# Nanobody design against a Catenulispora ABM domain-containing protein

The target is an ABM domain-containing protein from Catenulispora: MSILSHARFTASEGQTESFERIIAELAARAIAEPGTLMYRFFRGTPGTYAVIEQYADAEAAQAHQAANADLLAQIDGCTKEVSITLHGPVGPEIREWAQQAPNVTLFEEPI

The starting nanobody, numbered sequentially along its chain, is: QVQLQESGGGLVQPGGSLRLSCAASGSILGANIVGWYRQAPGKQREPVAISDSNGKTFYAEPVKGRFTISRDNAQNKVYLQMNSLKPEDTAVYYCWLLGFGGWLRSWGQGTQVTVSS

Predicted structure:
Amino acid sequence: MSILSHARFTASEGQTESFERIIAELAARAIAEPGTLMYRFFRGTPGTYAVIEQYADAEAAQAHQAANADLLAQIDGCTKEVSITLHGPVGPEIREWAQQAPNVTLFEEPI
Amino acid sequence: QVQLQESGGGLVQPGGSLRLSCAASGSILGANIVGWYRQAPGKQREPVAISDSNGKTFYAEPVKGRFTISRDNAQNKVYLQMNSLKPEDTAVYYCWLLGFGGWLRSWGQGTQVTVSS
């Protein structure tokens, strides 16, 4: 059963060019990841962004993060005001993290 | 939120060893990638060792075979065992945690490691 993530964020002042370069590379890598079913960025009002992510399962989601740790580390200096909504059976480890993260909302049970 | 505090840095002779420890204020379980970065004077912060959420480890080429990352989820600690230290390992070492999704992260305050004869 797939995992869906919706993240919204603001690029830090003066960092939009760097941020967009990094997310373009993330999106390009995601195409080659077998467990990453969707990875699409959208631009909002200037400096604001959203990403829609879909993974085959919790293991695939963790594999995406591990495979891209280098690029994700570079984003640290480029973003602020982050919020995340997670959907689906994320498993106990992701659930525990989400419960401790103030900007994360979790919906595990499908109807 | 998770807060991170490093310890175990110091002055050591070439060829020596140090063990860095990172205590988390909350659980490091879940989807968290944890790791160590370092920053030498005048250089950008660079990854040293990373442990993914499945326990797989990754090392920067200059430290492979000399450094070992480990985690103790029960104690909420991450360790970096550094053996065969060289002067070029001199840096501030930072504990680092990347939350699930890759958009939320925490850094420690850093601990100085100096390798000098």

All structures and effects described here come from modelling, and none has been measured.

## Mutant 1: A31L/N54D

Ala31 in CDR1 only grazes the target, and Asn54 in CDR2 makes no steady contact. The pair is predicted to strengthen binding greatly and enters the parent sequence. Leu31 packs on target Glu93, Ile94 and Trp97, its backbone hydrogen-bonding to Gln65 and Glu93, while Asp54 rests on Ala66. Burying more nonpolar surface probably helps, though neither edit is tested alone.

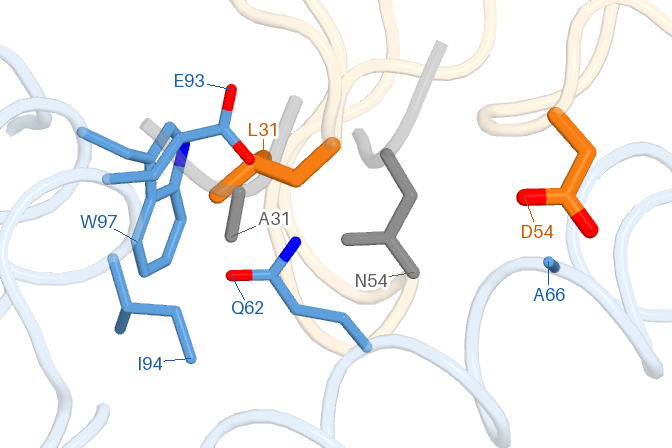
A31L/N54D near target Gln62, Ala66, Glu93, Ile94 and Trp97, with old side chains gray, new ones orange and target residues blue. Only one of the repeated predictions is pictured each time, with dashes for its possible hydrogen bonds; the text follows the consensus of the predictions, so the two can differ.

## Mutant 2: L31R/I33L/F100Y

Leu31 and CDR3's Phe100 share target Ile94 and Trp97, while Ile33 lies on Gln65, Ala69 and Leu72. These edits are predicted to weaken binding severely. No reliable pose emerges, but a charge and a hydroxyl may suit the greasy patch poorly.

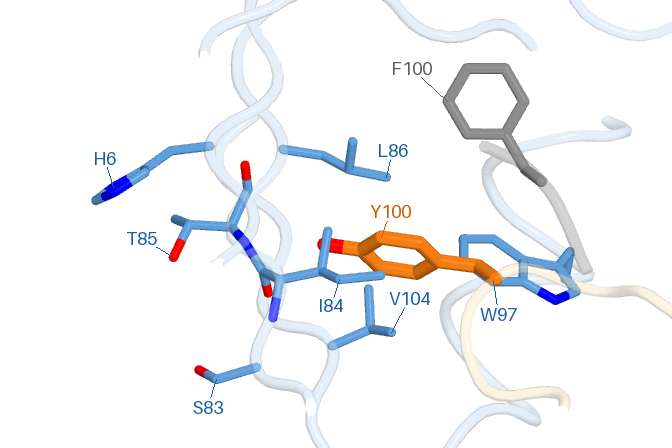
F100Y laid onto the parent's pose, near target Ile84, Leu86 and Trp97.

## Mutant 3: D52P/S53R/L104Y

In CDR2, Asp52 touches target Ala69 and Ser53 hydrogen-bonds to Ala66's backbone; CDR3's Leu104 packs on Val82, Ile84 and Trp97. Predicted binding weakens. Arg53 gains a salt bridge with target Glu93, but Tyr104 leaves Val82 and Ile84, and CDR1 loses contacts, which may outweigh that gain.

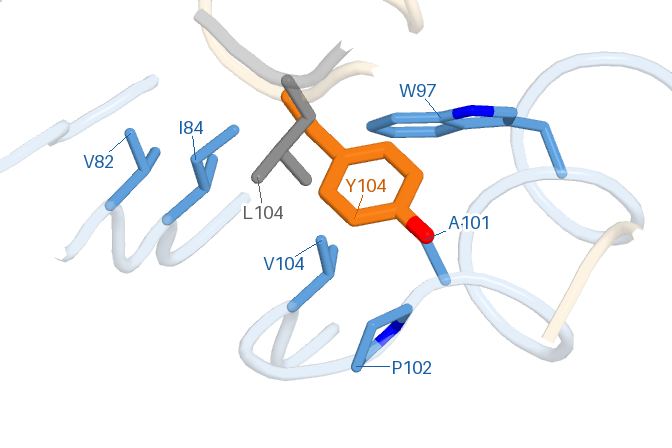
L104Y among target Val82, Ile84, Trp97, Ala101 and Pro102.

## Mutant 4: D52A/F100L/W103A

Asp52 touches target Ala69, and Phe100 packs on Ala61, Leu86, Ile94 and Trp97. CDR3's Trp103 sits in a hydrophobic pocket that includes Phe9, Phe41 and Ile84, hydrogen-bonding to Glu53. The combination is predicted to strengthen binding and becomes the parent sequence.

The pose shifts: Ala52 meets target Ala66, Leu100 packs on Gln65, Ile94 and Trp97, and Ala103 touches Trp97. Binder Asn32 gains a hydrogen bond to Trp97, and Phe58 reaches Asp70. Giving up a filled pocket would normally be costly, so the smaller side chains perhaps let the whole binder seat better.

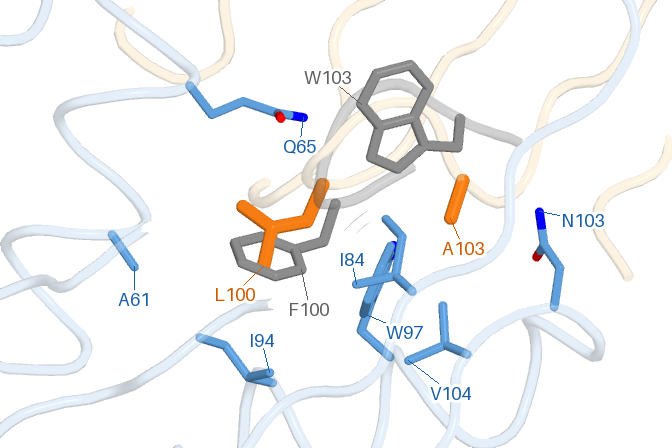
W103A and F100L near target Gln65, Ile84, Ile94 and Trp97, with the old binder laid onto the new pose.

## Mutant 5: N32D/K56R

CDR1's Asn32 hydrogen-bonds to target Trp97, while CDR2's Lys56 has no lasting partner. Together the edits are predicted to weaken binding. Arg56 reaches target Ala67, but Asp32 loses the hydrogen bond, and its charge may be unwelcome near Glu93 and Glu96.

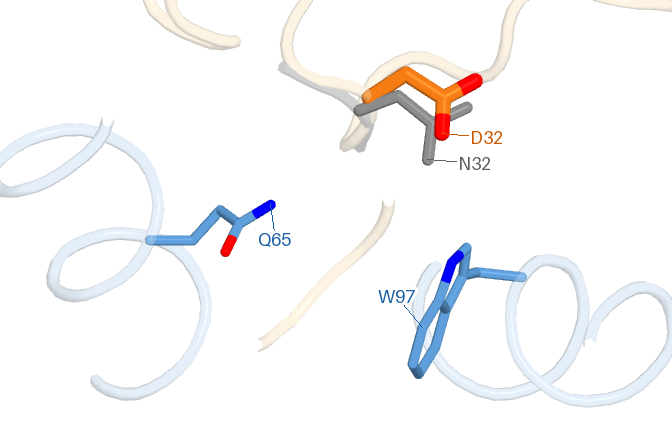
N32D beside target Gln65 and Trp97.

## Mutant 6: S53T/W96G

Ser53 brushes target Gln62 and Ala66, whereas CDR3's Trp96 covers Ala73 and hydrogen-bonds to Asp76. The model predicts weaker binding. Thr53 remains marginal and Gly96 makes no steady contact, so losing the indole is the likelier cause.

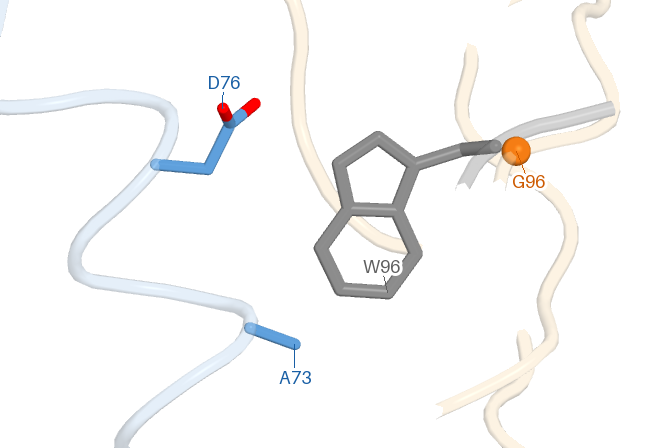
W96G opposite target Ala73 and Asp76.

## Mutant 7: S27T/I50V

CDR1's Ser27 skims target Gln100, and CDR2's Ile50 packs on Ala73. Binding is predicted to weaken. Thr27 adds little, while Val50 touches Ala69 instead, perhaps too short to reach Ala73.

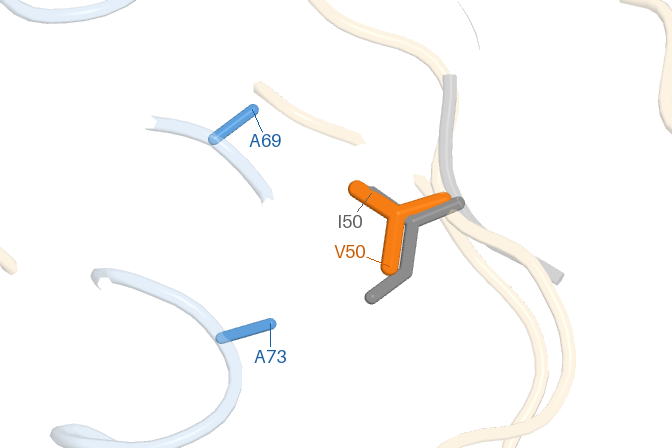
I50V beside target Ala69 and Ala73.

## Mutant 8: G30R/N32D/K56R

Mutant 5's edits return, again replacing Trp97's partner Asn32, alongside one at CDR1's Gly30, which has no steady contact. Predicted binding is essentially unchanged, and the parent sequence stays. Arg30 hydrogen-bonds to target Gln62 and forms a salt bridge with Glu93. As the only difference from mutant 5, G30R appears to offset the other two edits.

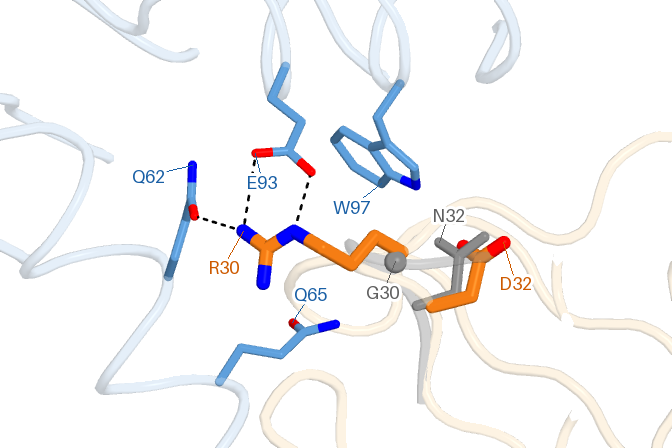
N32D and G30R near target Gln62, Gln65, Glu93 and Trp97.

## Mutant 9: N32I/L98W/G102F

Asn32 bonds to target Trp97; in CDR3, Leu98 packs on Leu72 and Asp76, and Gly102 grazes Val82 and Ile84. This set is predicted to weaken binding sharply. Phe102 gains packing on Ile84, but Ile32 cannot make the hydrogen bond, Trp98 keeps only Leu72, and binder Gly99 loses its backbone bond to Gln65. The added bulk probably displaces the loop.

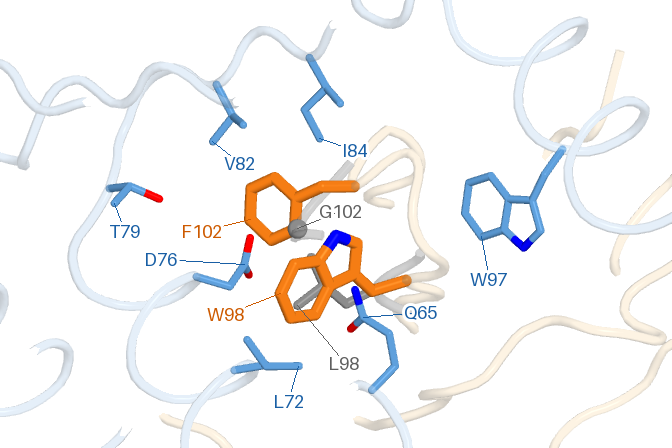
G102F and L98W near target Gln65, Leu72, Asp76 and Ile84.

## Mutant 10: L31D/G101V

Leu31 packs on target Gln62, Glu93 and Trp97, and CDR3's Gly101 bonds to Gln65 through its backbone. The pair is expected to weaken binding. Val101 keeps that bond and adds packing on Leu86 and Ile94, but Asp31 puts a negative charge beside Glu93, making repulsion a plausible cause.

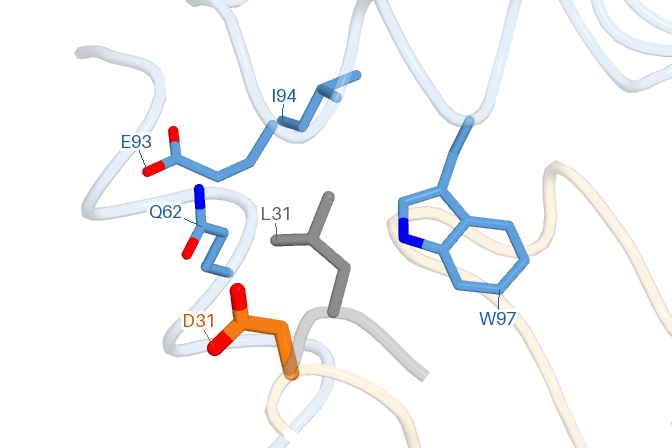
L31D facing target Gln62, Glu93, Ile94 and Trp97.

## Mutant 11: S27H/I28W/R105H

Ser27 skims target Gln100, and neighbouring Ile28 packs on Glu96. CDR3's Arg105 forms a salt bridge with Asp76 and hydrogen-bonds to the backbone of Asp76 and Thr79. Weaker binding is predicted. His27 packs on Gln100, but Trp28 leaves Glu96. His105 still hydrogen-bonds to Asp76, yet probably lacks the reach and charge for arginine's full network.

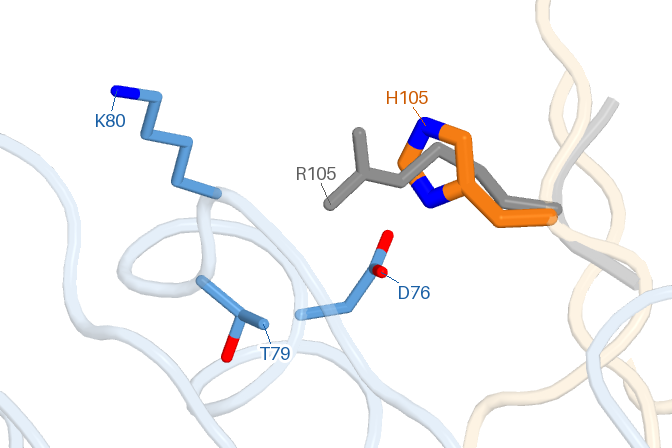
R105H near target Asp76, Thr79 and Lys80.

## Mutant 12: I28L/L98K

Ile28 rests on target Glu96, and Leu98 on Leu72 and Asp76. The edits are predicted to weaken binding greatly. Lys98 forms a salt bridge with Asp76, but Leu28 loses contact, and binder Gly99 and Gly101 both let go of Gln65. The new ion pair seems poor compensation for those backbone bonds.

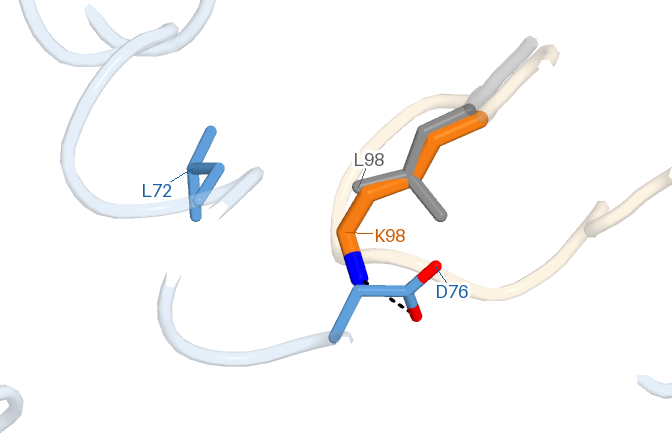
L98K against target Leu72 and Asp76.

## Mutant 13: G26P/L31Q/L98I

CDR1's Gly26 lies at the edge of target Gln100, Leu31 packs on Gln62, Glu93 and Trp97, and Leu98 on Leu72 and Asp76. Predicted binding weakens substantially. Gln31 trades Trp97 for Ile94 and new hydrogen bonds, while Ile98 keeps both partners and Pro26 stays peripheral. These contacts do not explain so large a loss.

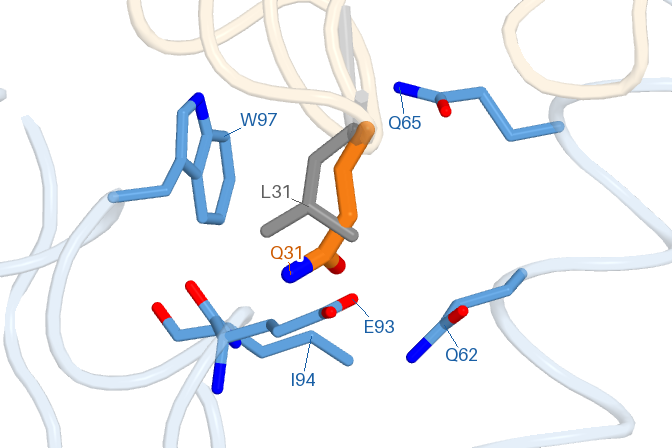
L31Q among target Gln62, Gln65, Glu93, Ile94 and Trp97.

## Mutant 14: L31G/L98P/R105K

Leu31 leans on target Trp97, Leu98 on Leu72, and Arg105 pairs with Asp76. Changing all three is predicted to weaken binding drastically. The model finds no dependable pose; glycine removes packing and proline may distort CDR3, but the causes cannot be separated.

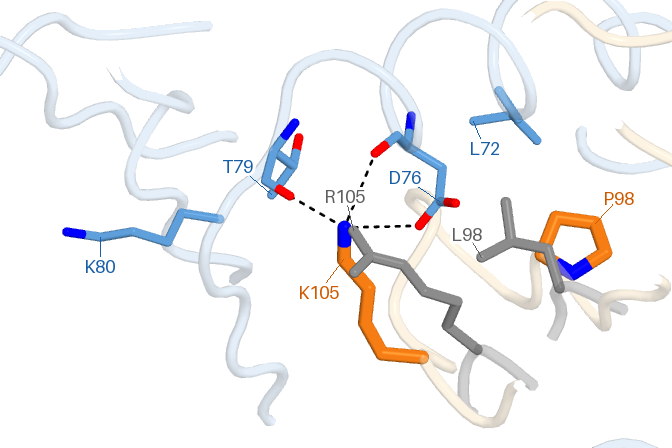
R105K and L98P with target Leu72, Asp76, Thr79 and Lys80.

## Mutant 15: S27Y/D54E/R105E

Ser27 is marginal at target Gln100, Asp54 touches Ala66, and Arg105 holds Asp76. Much weaker binding is predicted. Tyr27 adds little, Glu54 loses contact, and Glu105 faces Asp76 with a like charge, probably turning attraction into repulsion.

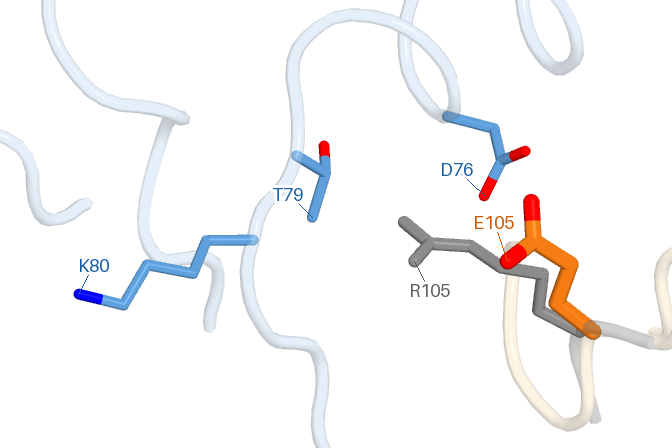
R105E near target Asp76, Thr79 and Lys80.

## Mutant 16: A52L/L104D

Ala52 sits against target Ala66, and Leu104 packs on Trp97, Gln100 and Ala101. The pair is predicted to weaken binding severely. With no trustworthy pose, crowding at 52 and a charge on nonpolar surface at 104 are only guesses.

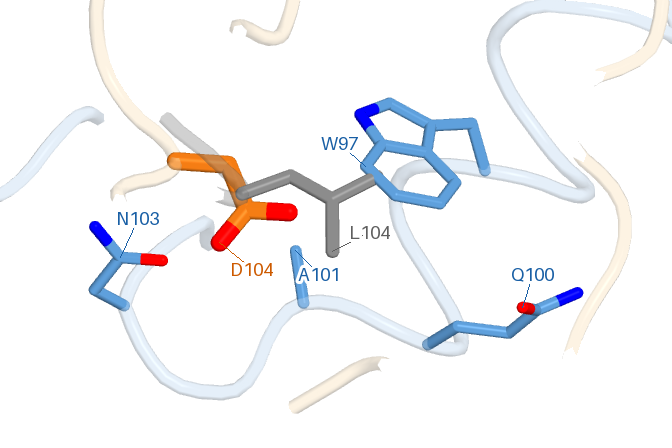
L104D with target Trp97, Gln100, Ala101 and Asn103.

## Mutant 17: N32R/S53G/F58Y

Asn32 bonds to target Trp97, Ser53 brushes Gln62 and Ala66, and CDR2's Phe58 packs on Asp70. Here predicted binding weakens markedly. Tyr58 keeps Asp70, but Gly53 loses touch and Arg32 only grazes Trp97, so the missing hydrogen bond may contribute.

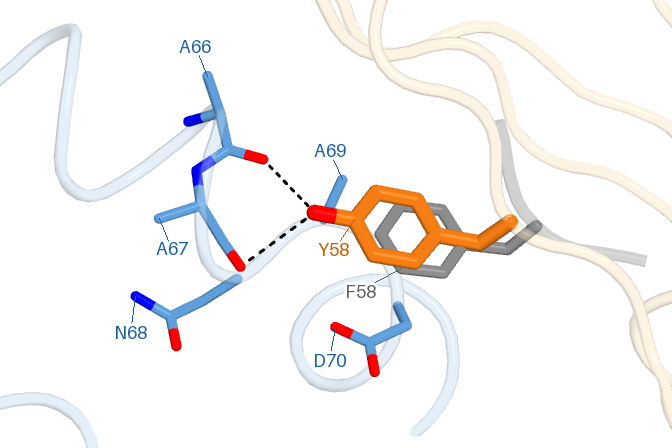
F58Y beside target Ala66, Ala69 and Asp70.

## Mutant 18: G99N/L104I

Gly99's backbone bonds to target Gln65, and Leu104 covers Trp97, Gln100 and Ala101. These edits are predicted to weaken binding a great deal. Asn99 packs on Trp97 instead, and Ile104 has no steady contact. An added side chain and a β-branch may both reshape CDR3.

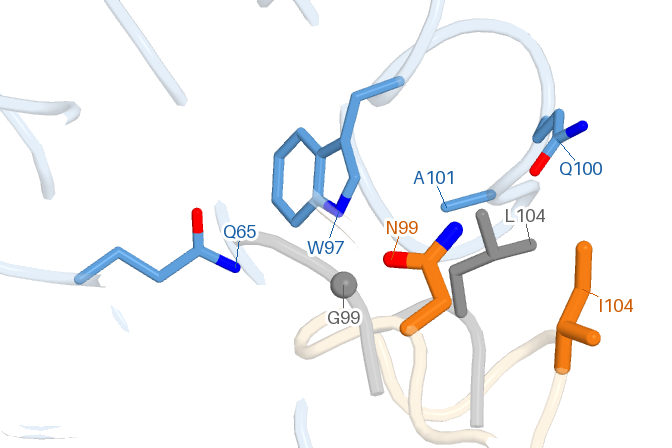
L104I and G99N near target Gln65, Trp97, Gln100 and Ala101.

## Mutant 19: I28M/I50T/F58Y

Ile28, Ile50 and Phe58 pack on target Glu96, Ala73 and Asp70, respectively. The prediction is far weaker binding. Tyr58 adds Ala69, and Thr50, like valine earlier, trades Ala73 for Ala69. Met28 moves onto Trp97 and Gln100, perhaps displacing binder Leu31 and Asn32, which both lose Trp97.

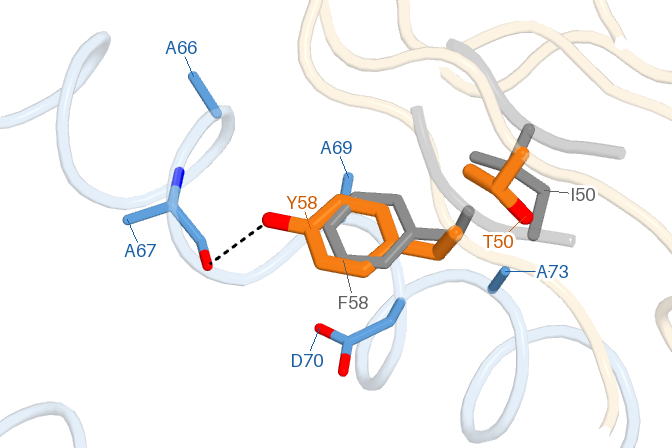
F58Y and I50T along target Ala66, Ala69, Asp70 and Ala73.

## The resulting design

The best design is mutant 4, carrying A31L/D52A/N54D/F100L/W103A. Its interface is modelled with confidence, and it is predicted to bind far more strongly than the starting nanobody.

Its sequence is: QVQLQESGGGLVQPGGSLRLSCAASGSILGLNIVGWYRQAPGKQREPVAISASDGKTFYAEPVKGRFTISRDNAQNKVYLQMNSLKPEDTAVYYCWLLGLGGALRSWGQGTQVTVSS

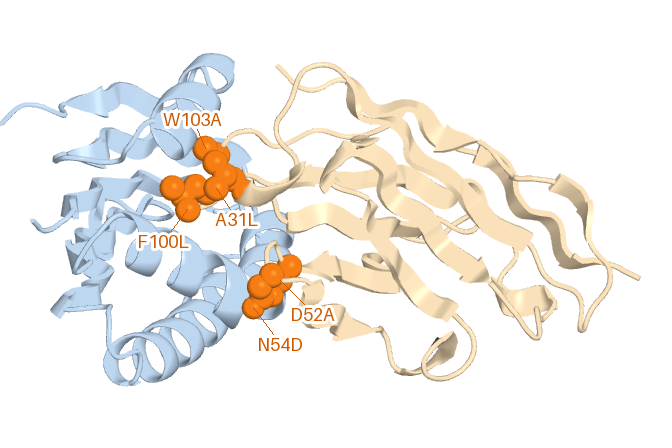
The final complex, with the target pale blue, the binder pale orange and side chains that differ from the start as orange spheres.

## What this target wants

The predictions favor nonpolar cover around target Trp97, supplied by binder Leu31, Leu100, Ala103 and Leu104, with a hydrogen bond from Asn32. Glycines at 99 and 101 present their backbones to target Gln65. Along that same helix, the favored binder has a small residue at 52, isoleucines at 33 and 50, Phe58, Trp96 and Leu98, with Arg105 pairing with target Asp76. Filling the target's Phe9 pocket appears unnecessary, and arginine at 30 looks useful, though it is untested on the parent sequence alone.

The predictions disfavor negative charge facing target Asp76 or Glu93, shorter side chains at binder positions 50 and 96, and every replacement tried for Leu31, Leu98 or Leu104. Since edits come in groups, these preferences are inferences, but a new salt bridge repeatedly fails to make up for lost packing or backbone hydrogen bonds.